Engineer: The target is PTS sugar transporter subunit IIB from Erysipelotrichaceae: MRILLTCCMGMSTSLLVESMHQTAKKHHQEHQIWCIDQEQVEKEVQHCDVLLLGPQIRHTYKRLYKAYASFVPVIMIDAQAYGRLDGEMVLNQAMEAIRQYKENGNYLDFNEEEWKV

The starting binder is: GRLERRARRALARFMRRYAAFASPVEALLALLFLAARAKGREEEYDRFYSEVDRANMRVFRKINRIEDFIDELFN

In silico complex, binder last:
């Protein structure tokens, strides 16, 4: 699976992506996992199976959902998983989003709970 | 018009600056997590991180309300 993260670039994102790679390796899964600056999303989003947003750019969720949800699942990374660098939880979150998107005819509902905060 | 574009640009500029500020904070939090894990104090870190996250949520709520007001005012 091609898993695209967008967030505030830095060491925490690199550590999270590394944790996700280690989880994939542990389970003998082959995934492409990378992170980009939110300004580069337009160029990269057509090359991913899921778009994950970091909790520090949560304010962008509505805009990114409106722009891209019609052809990729767009989800917020669980804040606690991000803070713990929990690559297993984030990878599972991504895989579940992809599964639901396909089952729903290439659609996921807007997550009102993430927006209402 | 012109006023709407200025308002939206100002909001976008603020959000960009907030993200740039948040990046080194996230790096510090990651180091604190690793330290807390090494000391067996992950639960204390989880509470601390939750407090920081809730503070960030207040900022995002304000930003969202401002954006909604701009949308209502100019539509």

Analyst: All structures and binding effects here are predictions from computer-modelled interfaces, not measurements.

Engineer: The first trial changes binder arginine 16 to alanine, alanine 27 to leucine and tyrosine 49 to glutamine. What happens?

Analyst: Predicted affinity is far lower. Originally, Ala27 rests on target Met11, Tyr49 covers target Ala79 and Gly83, and Arg16 grazes target Glu39. The variant cannot be placed reliably, and no single mutation can be blamed.

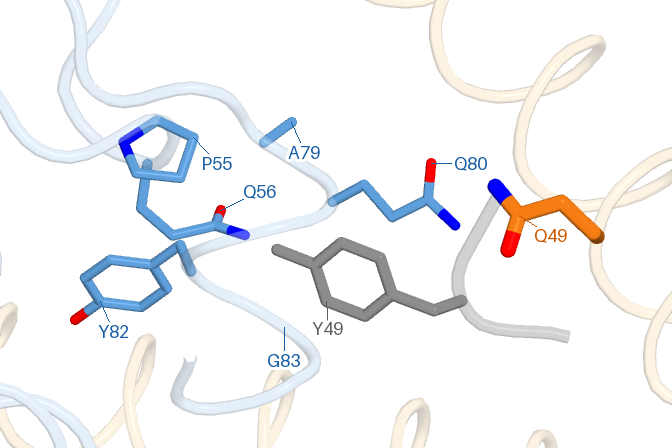
Tyrosine 49 to glutamine, overlaid on the earlier pose, with the old side chain gray, the new orange and target residues, including Ala79 and Gly83, blue. In every panel, a dashed line is a polar contact in that particular model; some don't hold up in repeat predictions, and the text doesn't count them.

Engineer: Back on the starting design, what about tyrosine 49 to aspartate alone?

Analyst: It comes out far behind in the prediction, with no dependable pose. A short, charged side chain probably cannot replace the ring lying against target Ala79 and Gly83.

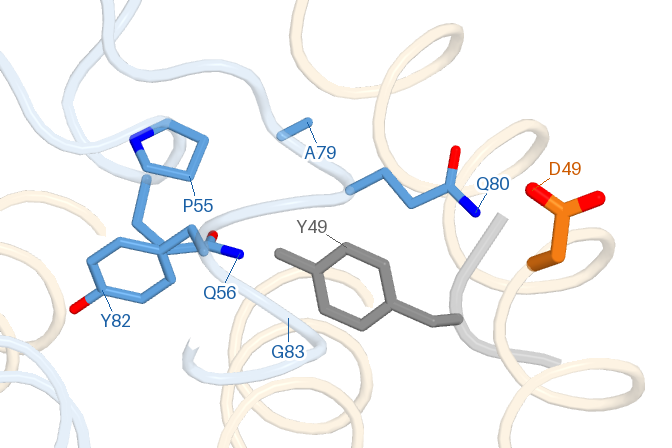
Tyrosine 49 to aspartate, overlaid on the earlier pose near target Ala79 and Gly83.

Engineer: And isoleucine 63 to leucine?

Analyst: That is predicted to be tolerated, leaving the baseline unchanged. Ile63 only brushes target His59 and leucine makes no lasting contact, so little seems at stake.

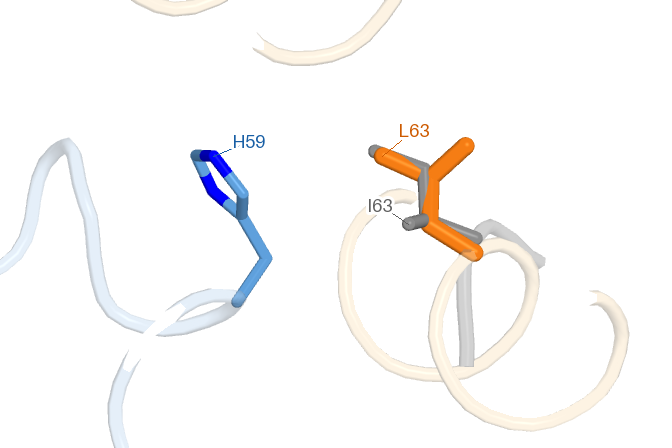
Isoleucine 63 to leucine beside target His59.

Engineer: How about glutamate 26 to leucine, glutamate 42 to glutamine and phenylalanine 60 to glutamate?

Analyst: Together they are computed to be highly unfavorable. In the baseline, Glu26 touches target Gln56, Glu42 forms a salt bridge with target Arg84, and Phe60 lies against target Gln56, Arg58 and His59. The variant has no trustworthy pose, and the mutations' effects cannot be separated.

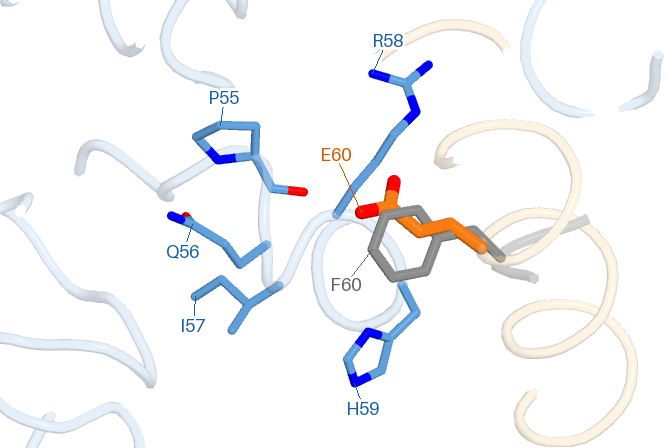
Phenylalanine 60 to glutamate near target Gln56, Arg58 and His59.

Engineer: What does aspartate 46 to histidine do?

Analyst: It is predicted to be damaging. Asp46 pairs with target Arg84, and with histidine the binder's placement becomes uncertain. A mostly neutral ring is presumably a poor substitute for that negative charge.

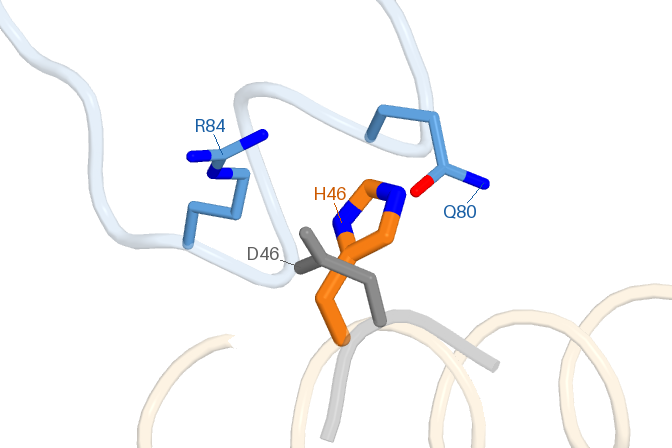
Aspartate 46 to histidine near target Gln80 and Arg84.

Engineer: And alanine 27 to aspartate?

Analyst: Predicted affinity is higher, and this becomes the baseline. Alanine, on the binder's first helix, simply touched target Met11. Aspartate contacts target Gly10 and Met11 and hydrogen-bonds to the Met11 and Ser12 backbone and the Ser12 side chain. A target helix begins here, and its exposed backbone amides likely suit a carboxylate.

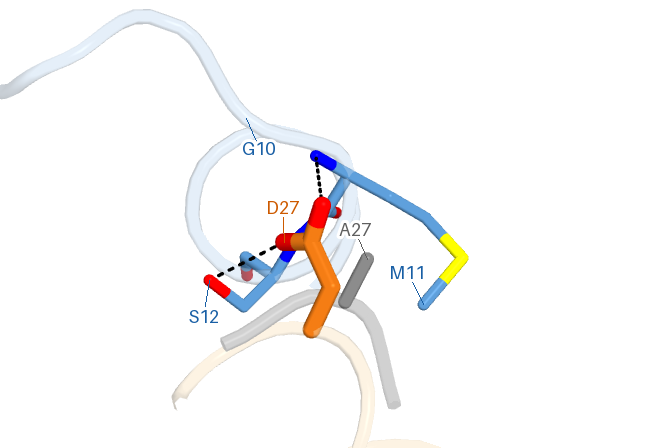
Alanine 27 to aspartate beside target Gly10, Met11 and Ser12.

Engineer: With Asp27 in place, how does glutamate 26 to serine fare?

Analyst: It comes out about level in the prediction and is not kept. Serine gives up packing against target Pro55 and Tyr82 but adds a hydrogen bond to target Gln56, which may compensate.

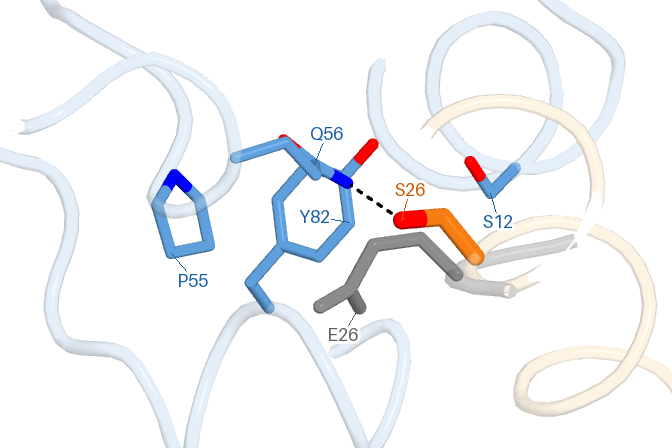
Glutamate 26 to serine near target Pro55, Gln56 and Tyr82.

Engineer: What about glutamate 26 to tyrosine?

Analyst: This is computed to be favorable and joins the baseline. Tyrosine meets the same target residues, Pro55, Gln56 and Tyr82, perhaps covering them better with its broad ring. Elsewhere, binder Arg61 gains a hydrogen bond to the target's Glu113 backbone, while binder Ala22 and Ser23 lose packing and Glu42 loses its salt bridge to target Arg84.

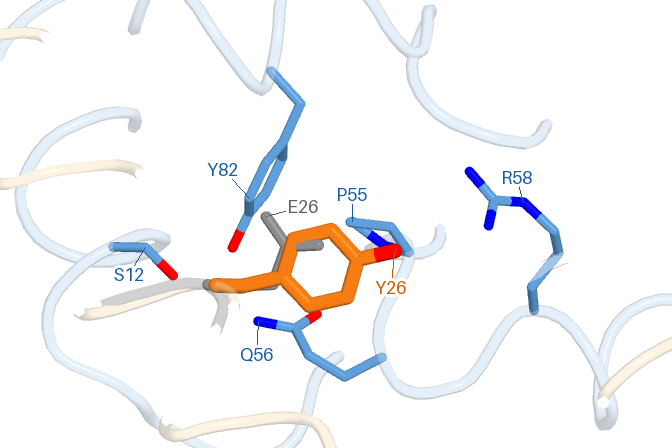
Glutamate 26 to tyrosine near target Pro55, Gln56, Arg58 and Tyr82.

Engineer: And tyrosine 18 to asparagine?

Analyst: Predicted affinity is essentially unchanged, so Tyr18 stays. Either residue just skims target His59. Binder Arg61 loses its new hydrogen bond at no apparent cost.

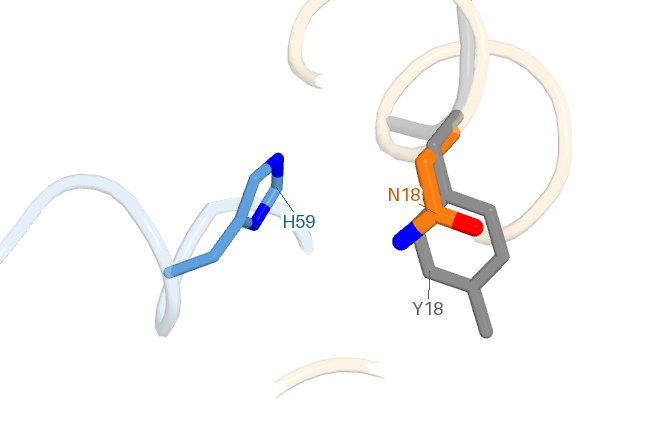
Tyrosine 18 to asparagine beside target His59.

Engineer: The next trial combines tyrosine 49 to arginine, aspartate 53 to threonine and glutamate 67 to arginine. How does it do?

Analyst: It falls behind in the prediction. Arg49 still touches target Gly83 but loses tyrosine's packing and backbone hydrogen bond at target Ala79. Thr53 gives up the salt bridge to target Arg58. These losses on the binder's second helix may outweigh Arg67's new hydrogen bond to the target's His59 backbone, though none is isolated.

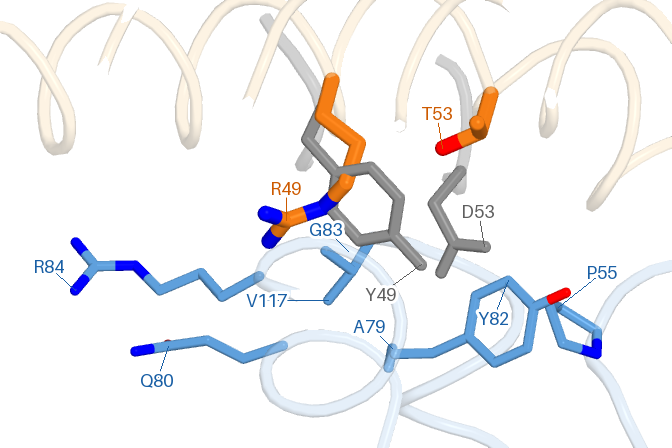
Tyrosine 49 to arginine and aspartate 53 to threonine near target Ala79, Gly83 and Arg84.

Engineer: What happens with phenylalanine 60 to aspartate?

Analyst: The mutation is predicted to be advantageous and is carried forward. Aspartate still sits against target Arg58 and His59, adding a salt bridge to the former and a hydrogen bond to the latter. That polar match apparently outweighs binder Tyr49 losing its hold on target Ala79.

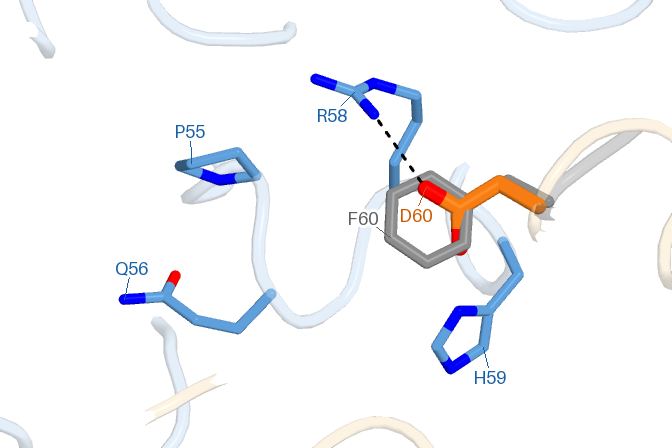
Phenylalanine 60 to aspartate beside target Arg58 and His59.

Engineer: How about aspartate 27 to histidine, phenylalanine 33 to glutamine and aspartate 53 to tryptophan?

Analyst: Predicted affinity is lower. His27 touches target Met11 but loses aspartate's hydrogen bonds. Gln33 bonds to the target's Arg84 backbone but leaves Leu85. Trp53 trades the salt bridge with target Arg58 for contacts with target Ala79 and Gln80. The new interactions seem not to repay the old, but each mutation's share is unknown.

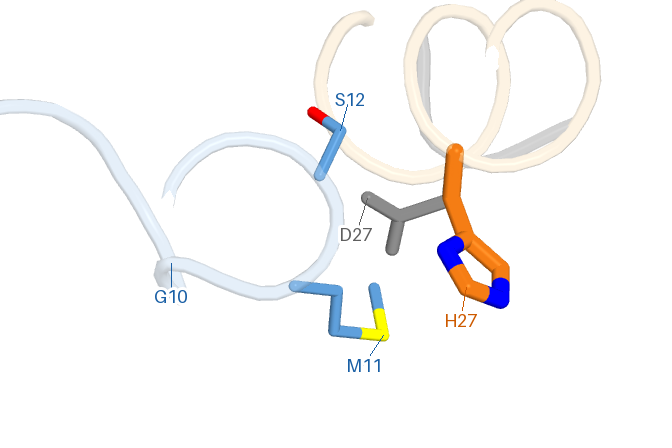
Aspartate 27 to histidine beside target Gly10, Met11 and Ser12.

Engineer: And alanine 19 to methionine, phenylalanine 48 to leucine and asparagine 56 to phenylalanine?

Analyst: This set comes out ahead in the prediction, and all three enter the baseline. Met19 settles against target Cys8 and His59, which alanine hardly reached. Position 48 makes no stable target contact, and position 56 stays marginal. Nearby contacts shift too, with binder Tyr26 gaining a hydrogen bond to target Arg58 and binder Met15 losing one to target His59. Met19 filling space is a plausible but unisolated cause.

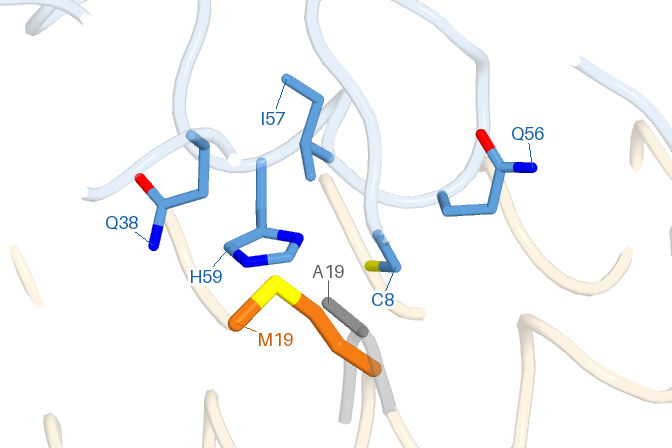
Alanine 19 to methionine near target Cys8, Gln38 and His59.

Engineer: What if we now change aspartate 60 to phenylalanine?

Analyst: The reversal is computed to be unfavorable. Packing against target Arg58 and His59 remains, but the salt bridge and hydrogen bond disappear, again suggesting that polar pairing matters more here than bulk.

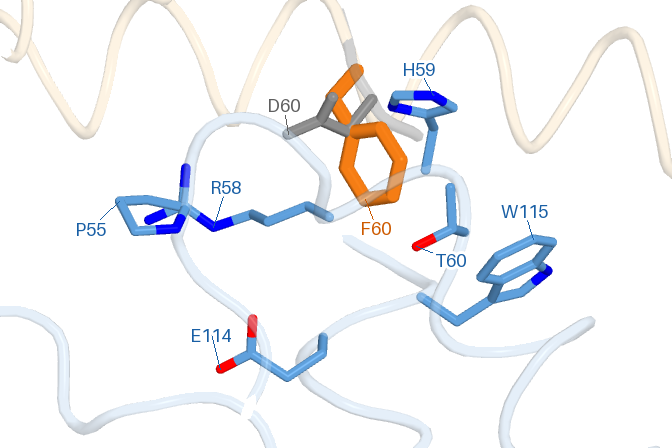
Aspartate 60 to phenylalanine near target Arg58, His59 and Trp115.

Engineer: And methionine 19 to histidine?

Analyst: That is predicted to be damaging. Histidine keeps contact with target Cys8 and His59, adds Ile57, and hydrogen-bonds to target Gln38 and His59, so the contacts do not explain the result. Burying a polar ring may cost more than those bonds return.

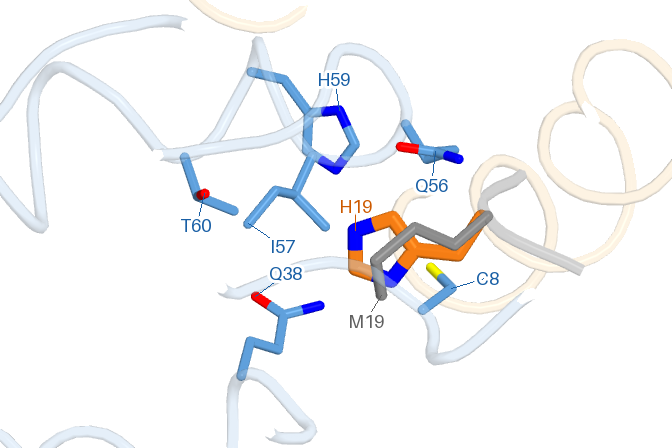
Methionine 19 to histidine near target Cys8, Gln38, Ile57 and His59.

Engineer: What does tyrosine 26 to phenylalanine do?

Analyst: It is predicted to be tolerated, and the baseline keeps tyrosine. The ring still rests on target Pro55 and Gln56 without the hydrogen bond to target Arg58, suggesting that the hydroxyl contributes little.

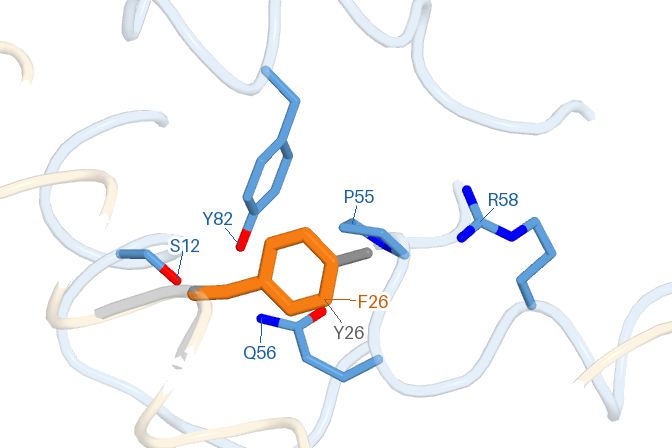
Tyrosine 26 to phenylalanine near target Pro55, Gln56 and Arg58.

Engineer: How about methionine 57 to arginine?

Analyst: The effect is computed to be roughly neutral, so Met57 stays. Both side chains lie against target Arg58. Arginine adds a salt bridge to target Glu114, possibly offset by repulsion from Arg58.

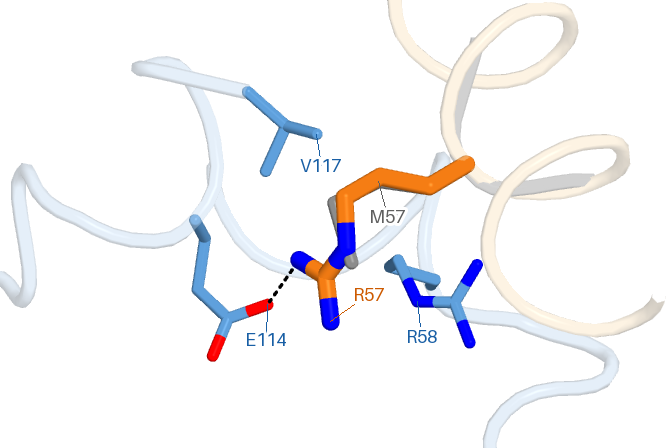
Methionine 57 to arginine near target Arg58 and Glu114.

Engineer: And aspartate 60 to glutamate?

Analyst: Predicted affinity is lower. Glutamate preserves the salt bridge to target Arg58 but loses the hydrogen bond to target His59. Its extra methylene probably puts the carboxylate out of position to serve both.

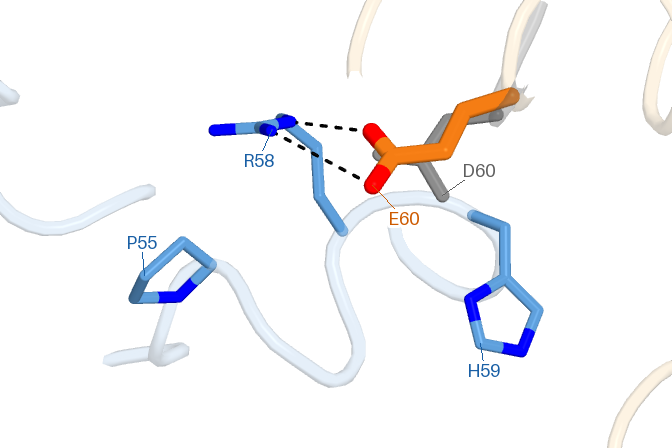
Aspartate 60 to glutamate beside target Arg58 and His59.

Engineer: Which design is best overall?

Analyst: The baseline carrying Met19, Tyr26, Asp27, Leu48, Phe56 and Asp60 comes out far ahead of the start in the prediction, with a confidently modelled interface. Its sequence is: GRLERRARRALARFMRRYMAFASPVYDLLALLFLAARAKGREEEYDRLYSEVDRAFMRVDRKINRIEDFIDELFN

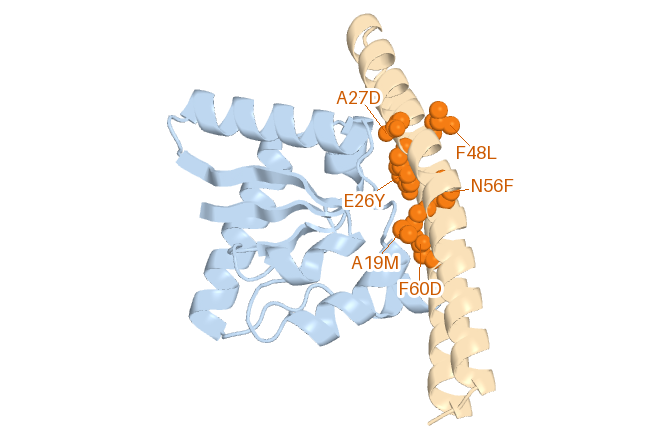
The final complex, with the target pale blue, the binder pale orange and side chains that differ from the start as orange spheres.

Engineer: What does this target want from a binder?

Analyst: The predictions favor well-placed aspartates: binder Asp27 at the target helix beginning with Met11 and Ser12, and binder Asp60 against target Arg58 and His59. They also favor keeping Asp46 opposite target Arg84 and, on evidence from combined mutations only, Asp53 opposite target Arg58.

For packing, they favor an aromatic ring at binder position 26 over target Pro55 and Gln56, tyrosine at 49 against target Gly83, and methionine at 19 beside target Cys8 and His59. Binder positions 18, 57 and 63 tolerate the substitutions tried. The predictions argue against aspartate at 49, histidine at 19 or 46, and replacing Asp60 with either phenylalanine or the longer glutamate.